# Fitting a minibinder to endoribonuclease YbeY

How can a small helical protein cover a surface that mixes oily side chains with charges of both signs? This site on endoribonuclease YbeY, from an unclassified Gemmatimonadota bacterium, posed that problem: its strands displayed leucines and tyrosines beside aspartates, with arginines on a neighboring helix and loop.

Target sequence: MRPGTRRARQARADELMRVAKRVLAWERAPARSHVDITLLPAAAMRRANRRATGRRGLTDVIAYTLPQPDGQLLGDVYICPDAAAEAARNGTGLREELVRLAVHGTLHVLGYDHPAGTGRTRSRMWQLQERYVKRLLR

Starting binder, 87 residues: SLYDEIFEDIYKLFLDIVGGKLDEKQVLEEMKKIKKKVDALKDPKQRARAQKILEKFVEFYLARRALIGLDKGGALSDEEFKRELFN

Structure prediction before any mutation:
Amino acid sequence: MRPGTRRARQARADELMRVAKRVLAWERAPARSHVDITLLPAAAMRRANRRATGRRGLTDVIAYTLPQPDGQLLGDVYICPDAAAEAARNGTGLREELVRLAVHGTLHVLGYDHPAGTGRTRSRMWQLQERYVKRLLR
Amino acid sequence: SLYDEIFEDIYKLFLDIVGGKLDEKQVLEEMKKIKKKVDALKDPKQRARAQKILEKFVEFYLARRALIGLDKGGALSDEEFKRELFN
């Protein structure tokens, strides 16, 4: 982690938290619900994935949810920019892919899920994700 | 109610943790205050539910500190942290 990029990473995380806030509002989550977003390098993300799932390997986003009895949601979302850069090679751009991961993680905090593998992009969650990404990029 | 206070305490502490406002000693102190309130709940169903949510909150904190490197340099192990809180 380079010291000179800390402020740039925080500014990007703050932007992505504003994305999450808009998704929470569109989904009508209680107003005090909060999603925090942290950008991690691939090595840290592999450790996060092992801790969260017990699996080895890299994932692009991990979401932790702490529900409250009054329906408020507290989420902590970790995003791997290296995974976003990989996806962006298809012409979508790095920022769009980071927005996609922020939307994706926020939908997980809200309780959405999807199948692993080939059924993922046909899921209700994926279709909703892509609608929100389109709205956010206009 | 004491039950509502517990969840308000958790909400505020979560925001302080993700906002980077507290060191580990401060987090543990606040969690101990919450644990005392959980133990003081008279309704066994409320007490069990609040205990389960506090345990989930502890796991959330421990995962976060491991991921962003806060446990380096002599922090309590996960097990020592839980022992301090739940003992």

All structures and outcomes came from computation, and none was measured experimentally.

Initially, binder helix 1 lay against target Arg32, His34, Pro69 and Leu74, helix 3 met target Leu66, Asp76 and Tyr78, and helix 4 reached target Arg51. Each trial mutated the reference, meaning the best binder so far, and only improvements were carried forward.

## Trial 1: p.Phe14Ile, p.Lys56Leu and p.Glu59Ala

This variant was predicted to bind far less tightly than the reference. Binder Phe14 had rested on target Leu74, while binder Lys56 and Glu59 had grazed target Leu66 and Arg51, respectively. The variant could not be placed reliably, so no single mutation could be blamed.

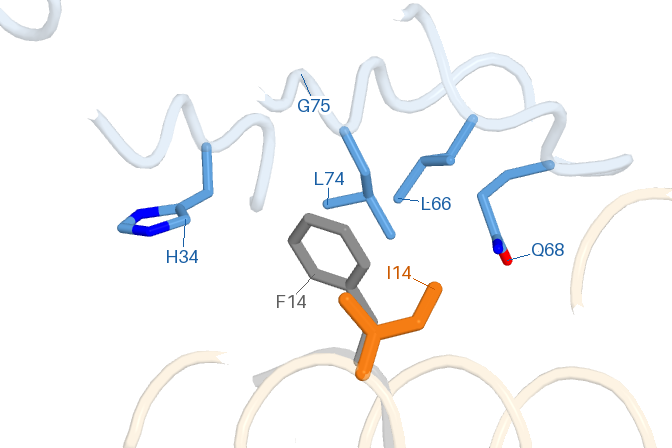
Binder p.Phe14Ile is shown with the old side chain gray, the new one orange, and target residues, including His34, Leu66 and Leu74, blue. These views use one predicted model apiece and draw its polar contacts as dashes; the description keeps to bonds found in a majority of the models.

## Trial 2: p.Leu67Ala

With p.Leu67Ala, predicted binding ended up better, and the variant became the reference. In helix 3, leucine had touched target Ala48 and Tyr78; alanine kept only the latter contact. Binder Ile53 and Lys56 now met target Pro67, and binder Glu59 formed a salt bridge with target Arg51, although binder Ala63 lost its packing there. The smaller side chain may have let the helix settle more comfortably.

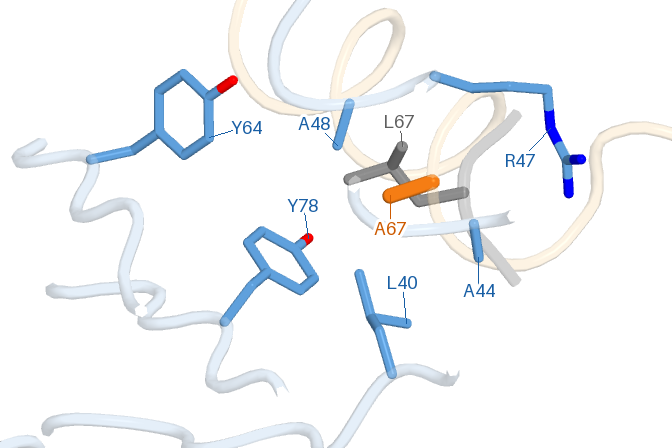
Binder p.Leu67Ala is shown with target Ala48, Tyr78 and their neighbors.

## Trial 3: p.Asp78Glu

The computed binding verdict on p.Asp78Glu was steady. Both acids formed a salt bridge from helix 4 to target Arg51, suggesting that this pairing tolerated an extra methylene group.

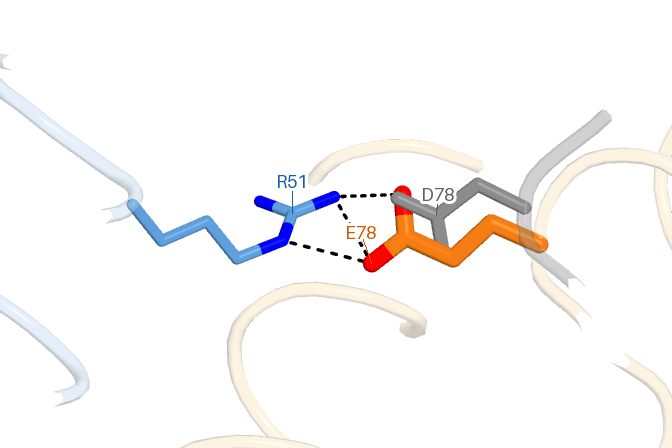
Binder p.Asp78Glu is shown with target Arg51.

## Trial 4: p.Phe14Ala

The predicted effect of p.Phe14Ala on binding was detrimental. The ring on helix 1 had lain against target Leu74, whereas alanine only brushed target Leu66 and Leu74. A methyl group probably covered too little of this nonpolar patch.

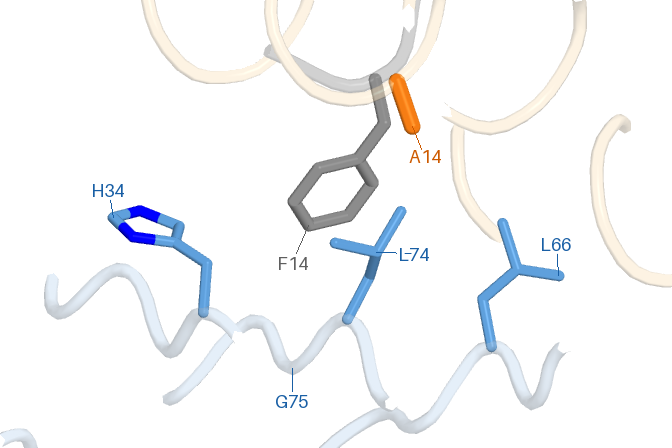
Binder p.Phe14Ala is shown with target His34, Leu66, Leu74 and Gly75.

## Trial 5: p.Phe14Tyr

Under p.Phe14Tyr, modelled affinity held steady. Tyrosine preserved the contact with target Leu74, leaned on target His34, and hydrogen-bonded to the target backbone at His34 and Gly75. Losses elsewhere, including the hydrogen bond from binder Tyr11 to target Arg32, may have offset these gains.

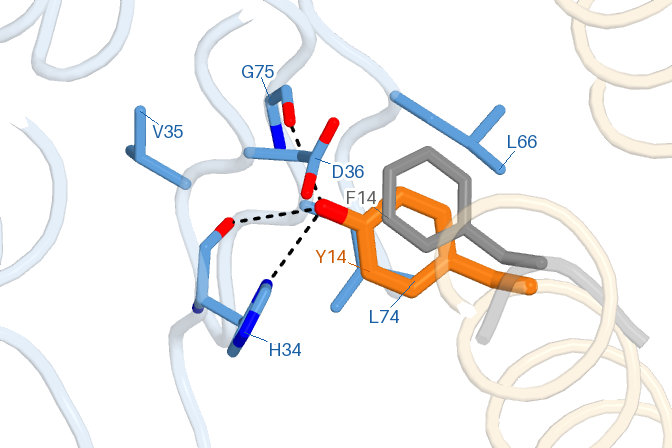
Binder p.Phe14Tyr is shown with target residues including His34, Leu74 and Gly75.

## Trial 6: p.Phe7Met, p.Glu8Arg and p.Arg64Glu

This triple variant was expected to bind much more weakly than the reference. Binder Phe7 had contacted target Gln68 and Pro69, Glu8 had paired with target Arg32, and Arg64 with target Asp36 and Asp76. No trustworthy arrangement emerged afterward. Both charge reversals plausibly introduced repulsion, but neither was tested alone.

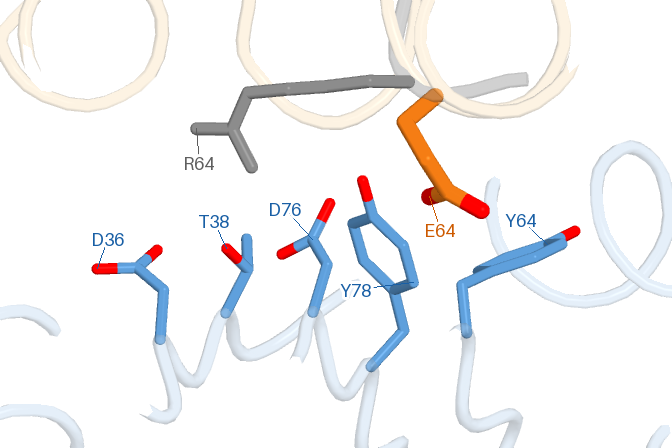
Binder p.Arg64Glu, laid onto the earlier design's pose, is shown with target residues including Asp36, Asp76 and Tyr78.

## Trial 7: p.Glu8Tyr, p.Phe57Met and p.Asp78Lys

With these mutations, predicted binding ended up far worse. Binder Tyr8 lay against target Arg32 without the former salt bridge, and Met57 scarcely reached target Leu66, where phenylalanine had packed. Binder Lys78 put a positive charge beside target Arg51, replacing an attraction. Any of these could have contributed.

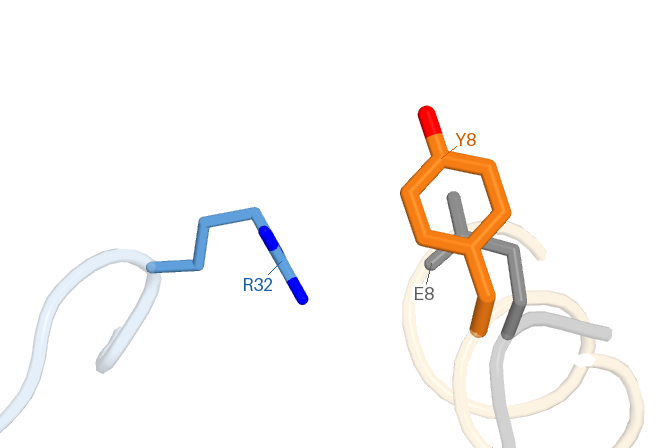
Binder p.Glu8Tyr is shown with target Arg32.

## Trial 8: p.Glu8Gln and p.Ile10Arg

The verdict on this pair was that computed binding worsened. Neutral binder Gln8 lost the salt bridge to target Arg32. Binder Arg10, replacing a marginal contact, hydrogen-bonded to target Gln68 and the backbone of target Pro67. Those bonds perhaps failed to repay the lost charge pair.

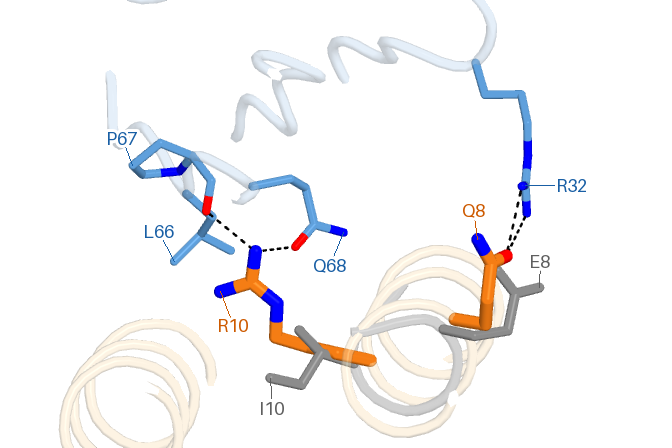
Binder p.Ile10Arg and p.Glu8Gln are shown with target Arg32, Leu66, Pro67 and Gln68.

## Trial 9: p.Tyr11His and p.Ala63Gln

The joint effect on predicted binding was neutral. Like tyrosine, binder His11 lay against target Arg32 and Leu74 and bonded to the arginine's backbone; it added hydrogen bonds to the side chains of target Arg32 and Gln72. Binder position 63 switched from target Tyr64 to Arg51. Exposed polar groups already bond with water, which may explain why the additions brought little.

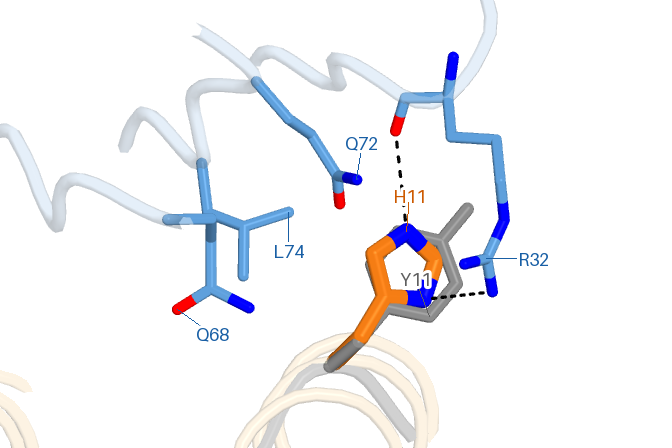
Binder p.Tyr11His is shown with target Arg32, Gln68, Gln72 and Leu74.

## Trial 10: p.Ala63Glu, p.Ala66Lys and p.Asp78Trp

Under these mutations, modelled affinity fell sharply. Binder Glu63 gained a salt bridge to target Arg51, but binder Trp78 gave one up, and binder Lys66 brought a positive charge near the same arginine. The new attraction was apparently outweighed, and packing on target Leu66 and Pro67 also diminished.

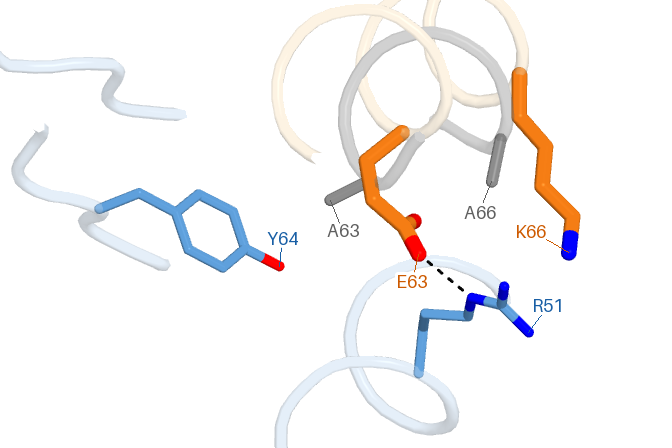
Binder p.Ala63Glu and p.Ala66Lys are shown with target Arg51 and Tyr64.

## Trial 11: p.Tyr11Gln

The p.Tyr11Gln variant was predicted to bind about as tightly as the reference. Glutamine retained the packing against target Arg32 and Leu74 and the bond to the arginine's backbone, adding another to its side chain. An aromatic ring thus seemed dispensable here.

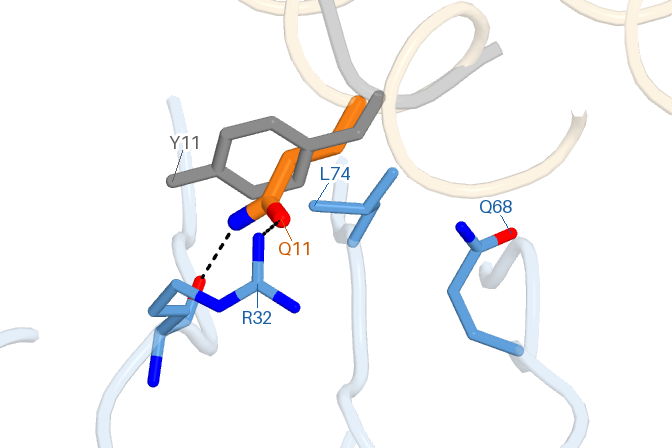
Binder p.Tyr11Gln is shown with target Arg32, Gln68 and Leu74.

## Trial 12: p.Phe14Ile, p.Leu62Lys and p.Leu70Val

With this combination, computed binding ended up much worse. Previously, binder Phe14 had covered target Leu74, Leu62 had skimmed target Arg51, and the binder's loop residue Leu70 had made no consistent contact. The variant yielded no dependable complex, leaving the cause unresolved.

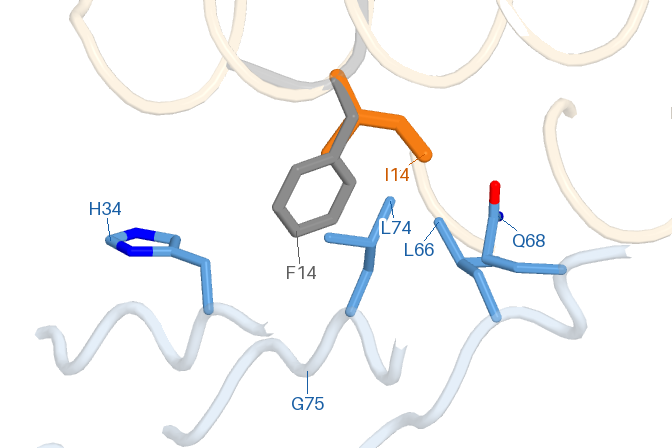
Binder p.Phe14Ile is shown with target residues including His34, Leu66 and Leu74.

## Trial 13: p.Phe14Ser

The verdict on p.Phe14Ser was greatly worsened predicted binding. Small, polar serine hardly reached target Leu74. Binder Phe7 also lost its backbone hydrogen bond to target Gln68, and binder Leu15 its contact with target His34, suggesting that helix 1 had loosened more widely.

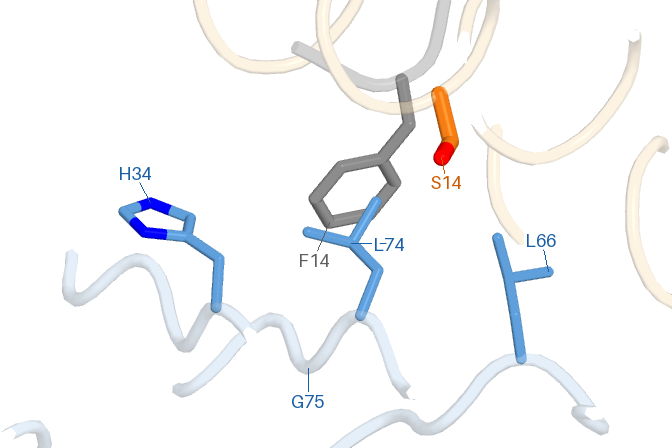
Binder p.Phe14Ser is shown with target His34, Leu66, Leu74 and Gly75.

## Trial 14: p.Leu15Met, p.Arg49Ile and p.Ala66Val

The combined effect on modelled binding was favorable, and all three mutations entered the reference. Binder Val66 packed against target Arg47 and Arg51, where alanine had only grazed the latter. Binder Met15 kept leucine's contact with target His34, and position 49 still had no steady partner. Valine may have suited the arginines' hydrocarbon stems, but its contribution was not isolated. The gain came even though binder Arg64 lost its salt bridge to target Asp36, and binder Tyr11 its hydrogen bond to target Arg32.

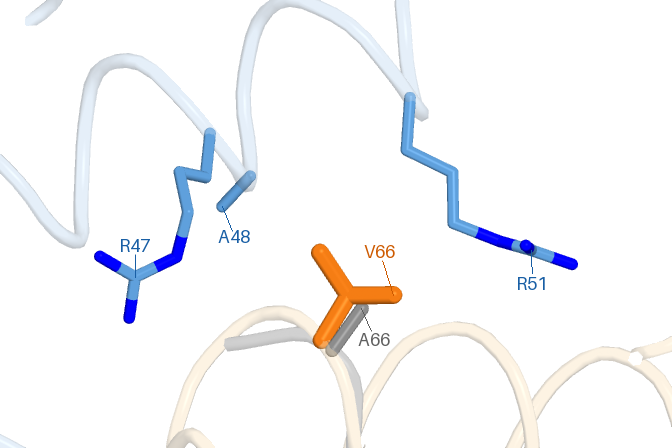
Binder p.Ala66Val is shown with target Arg47, Ala48 and Arg51.

## Trial 15: p.Phe14Asp

Under p.Phe14Asp, predicted affinity went down. Aspartate still touched target Leu74, but a carboxylate probably suited that oily partner less than a ring did. The contacts did not clearly explain why the penalty was milder than serine's on the previous reference.

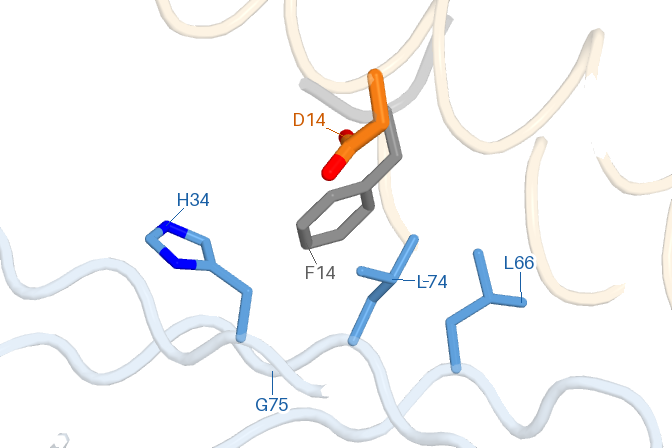
Binder p.Phe14Asp is shown with target His34, Leu66, Leu74 and Gly75.

## Trial 16: p.Ile68Leu and p.Asp78Glu

This double variant was computed to bind more tightly and became the reference. Binder position 68 shifted its faint contacts from target Thr38 and Tyr78 to target Thr38 and Leu40, while binder Glu78 maintained the salt bridge to target Arg51. Because p.Asp78Glu alone had been neutral on an earlier reference, leucine seemed the likelier contributor, although such light contacts explained little.

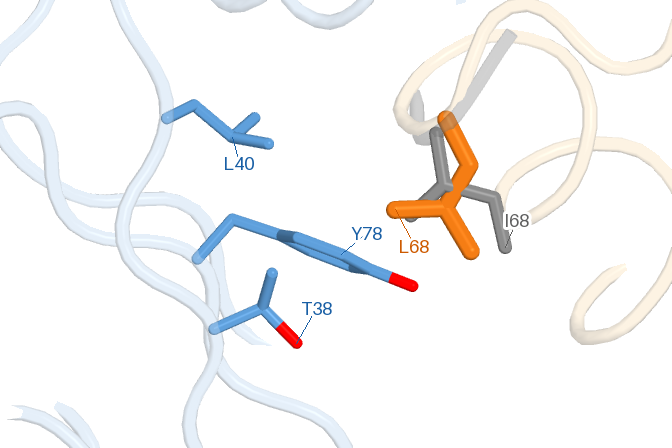
Binder p.Ile68Leu is shown with target Thr38, Leu40 and Tyr78.

## Trial 17: p.Phe14Ser and p.Lys56Asn

With this pair, predicted binding ended up far worse. Binder Ser14 again nearly lost touch with target Leu74, and binder Phe7 let go of target Gln68. Binder position 56 was peripheral before and after. Serine's earlier result alone made it the probable main cause.

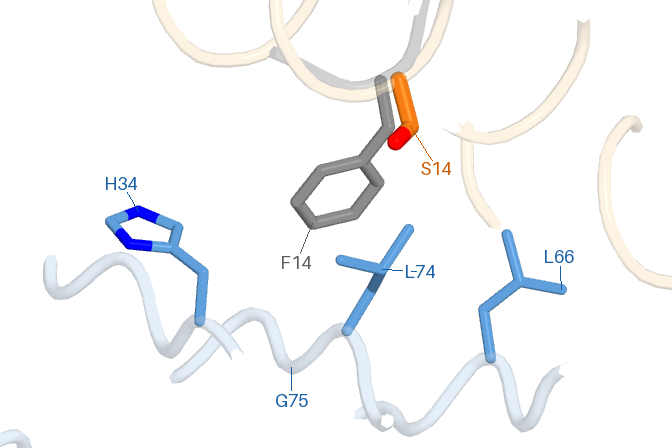
Binder p.Phe14Ser is shown with target His34, Leu66, Leu74 and Gly75.

## The final design and what the predictions favored

The best design came from trial 16 and was predicted to bind far better than the start, with a confidently modelled interface. It carried p.Leu15Met, p.Arg49Ile, p.Ala66Val, p.Leu67Ala, p.Ile68Leu and p.Asp78Glu.

Final sequence: SLYDEIFEDIYKLFMDIVGGKLDEKQVLEEMKKIKKKVDALKDPKQRAIAQKILEKFVEFYLARRVALGLDKGGALSEEEFKRELFN

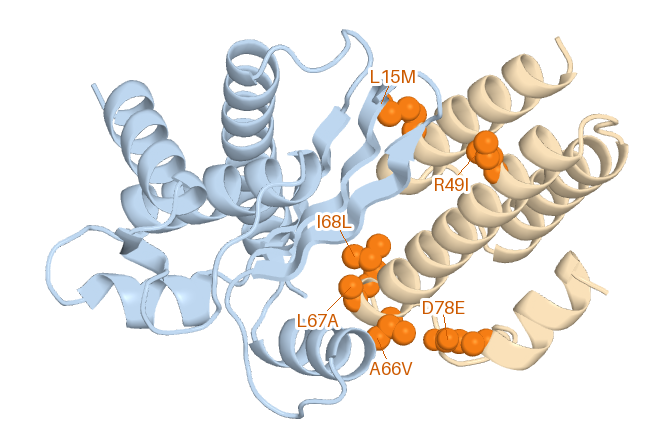
The final complex is shown with the target pale blue, the binder pale orange, and side chains that differ from the start as orange spheres.

On binder helix 1, the predictions favored phenylalanine or tyrosine at position 14 against target Leu74. Position 11 was more permissive, accepting tyrosine, glutamine or, in a paired trial, histidine. Combined mutations also suggested keeping an acid at position 8 for target Arg32.

On helices 3 and 4, they favored alanine over leucine at position 67 beside target Tyr78, and either acid at position 78 for target Arg51. Support for binder Phe57 against target Leu66, Arg64 against target Asp76, Val66 against target Arg47 and Arg51, and Leu68 near target Leu40 came only from combinations.

The changes to avoid, according to these predictions, were small or charged replacements for binder Phe14 and, less certainly, positive charges facing target Arg32 or Arg51 or a negative charge facing target Asp36 and Asp76.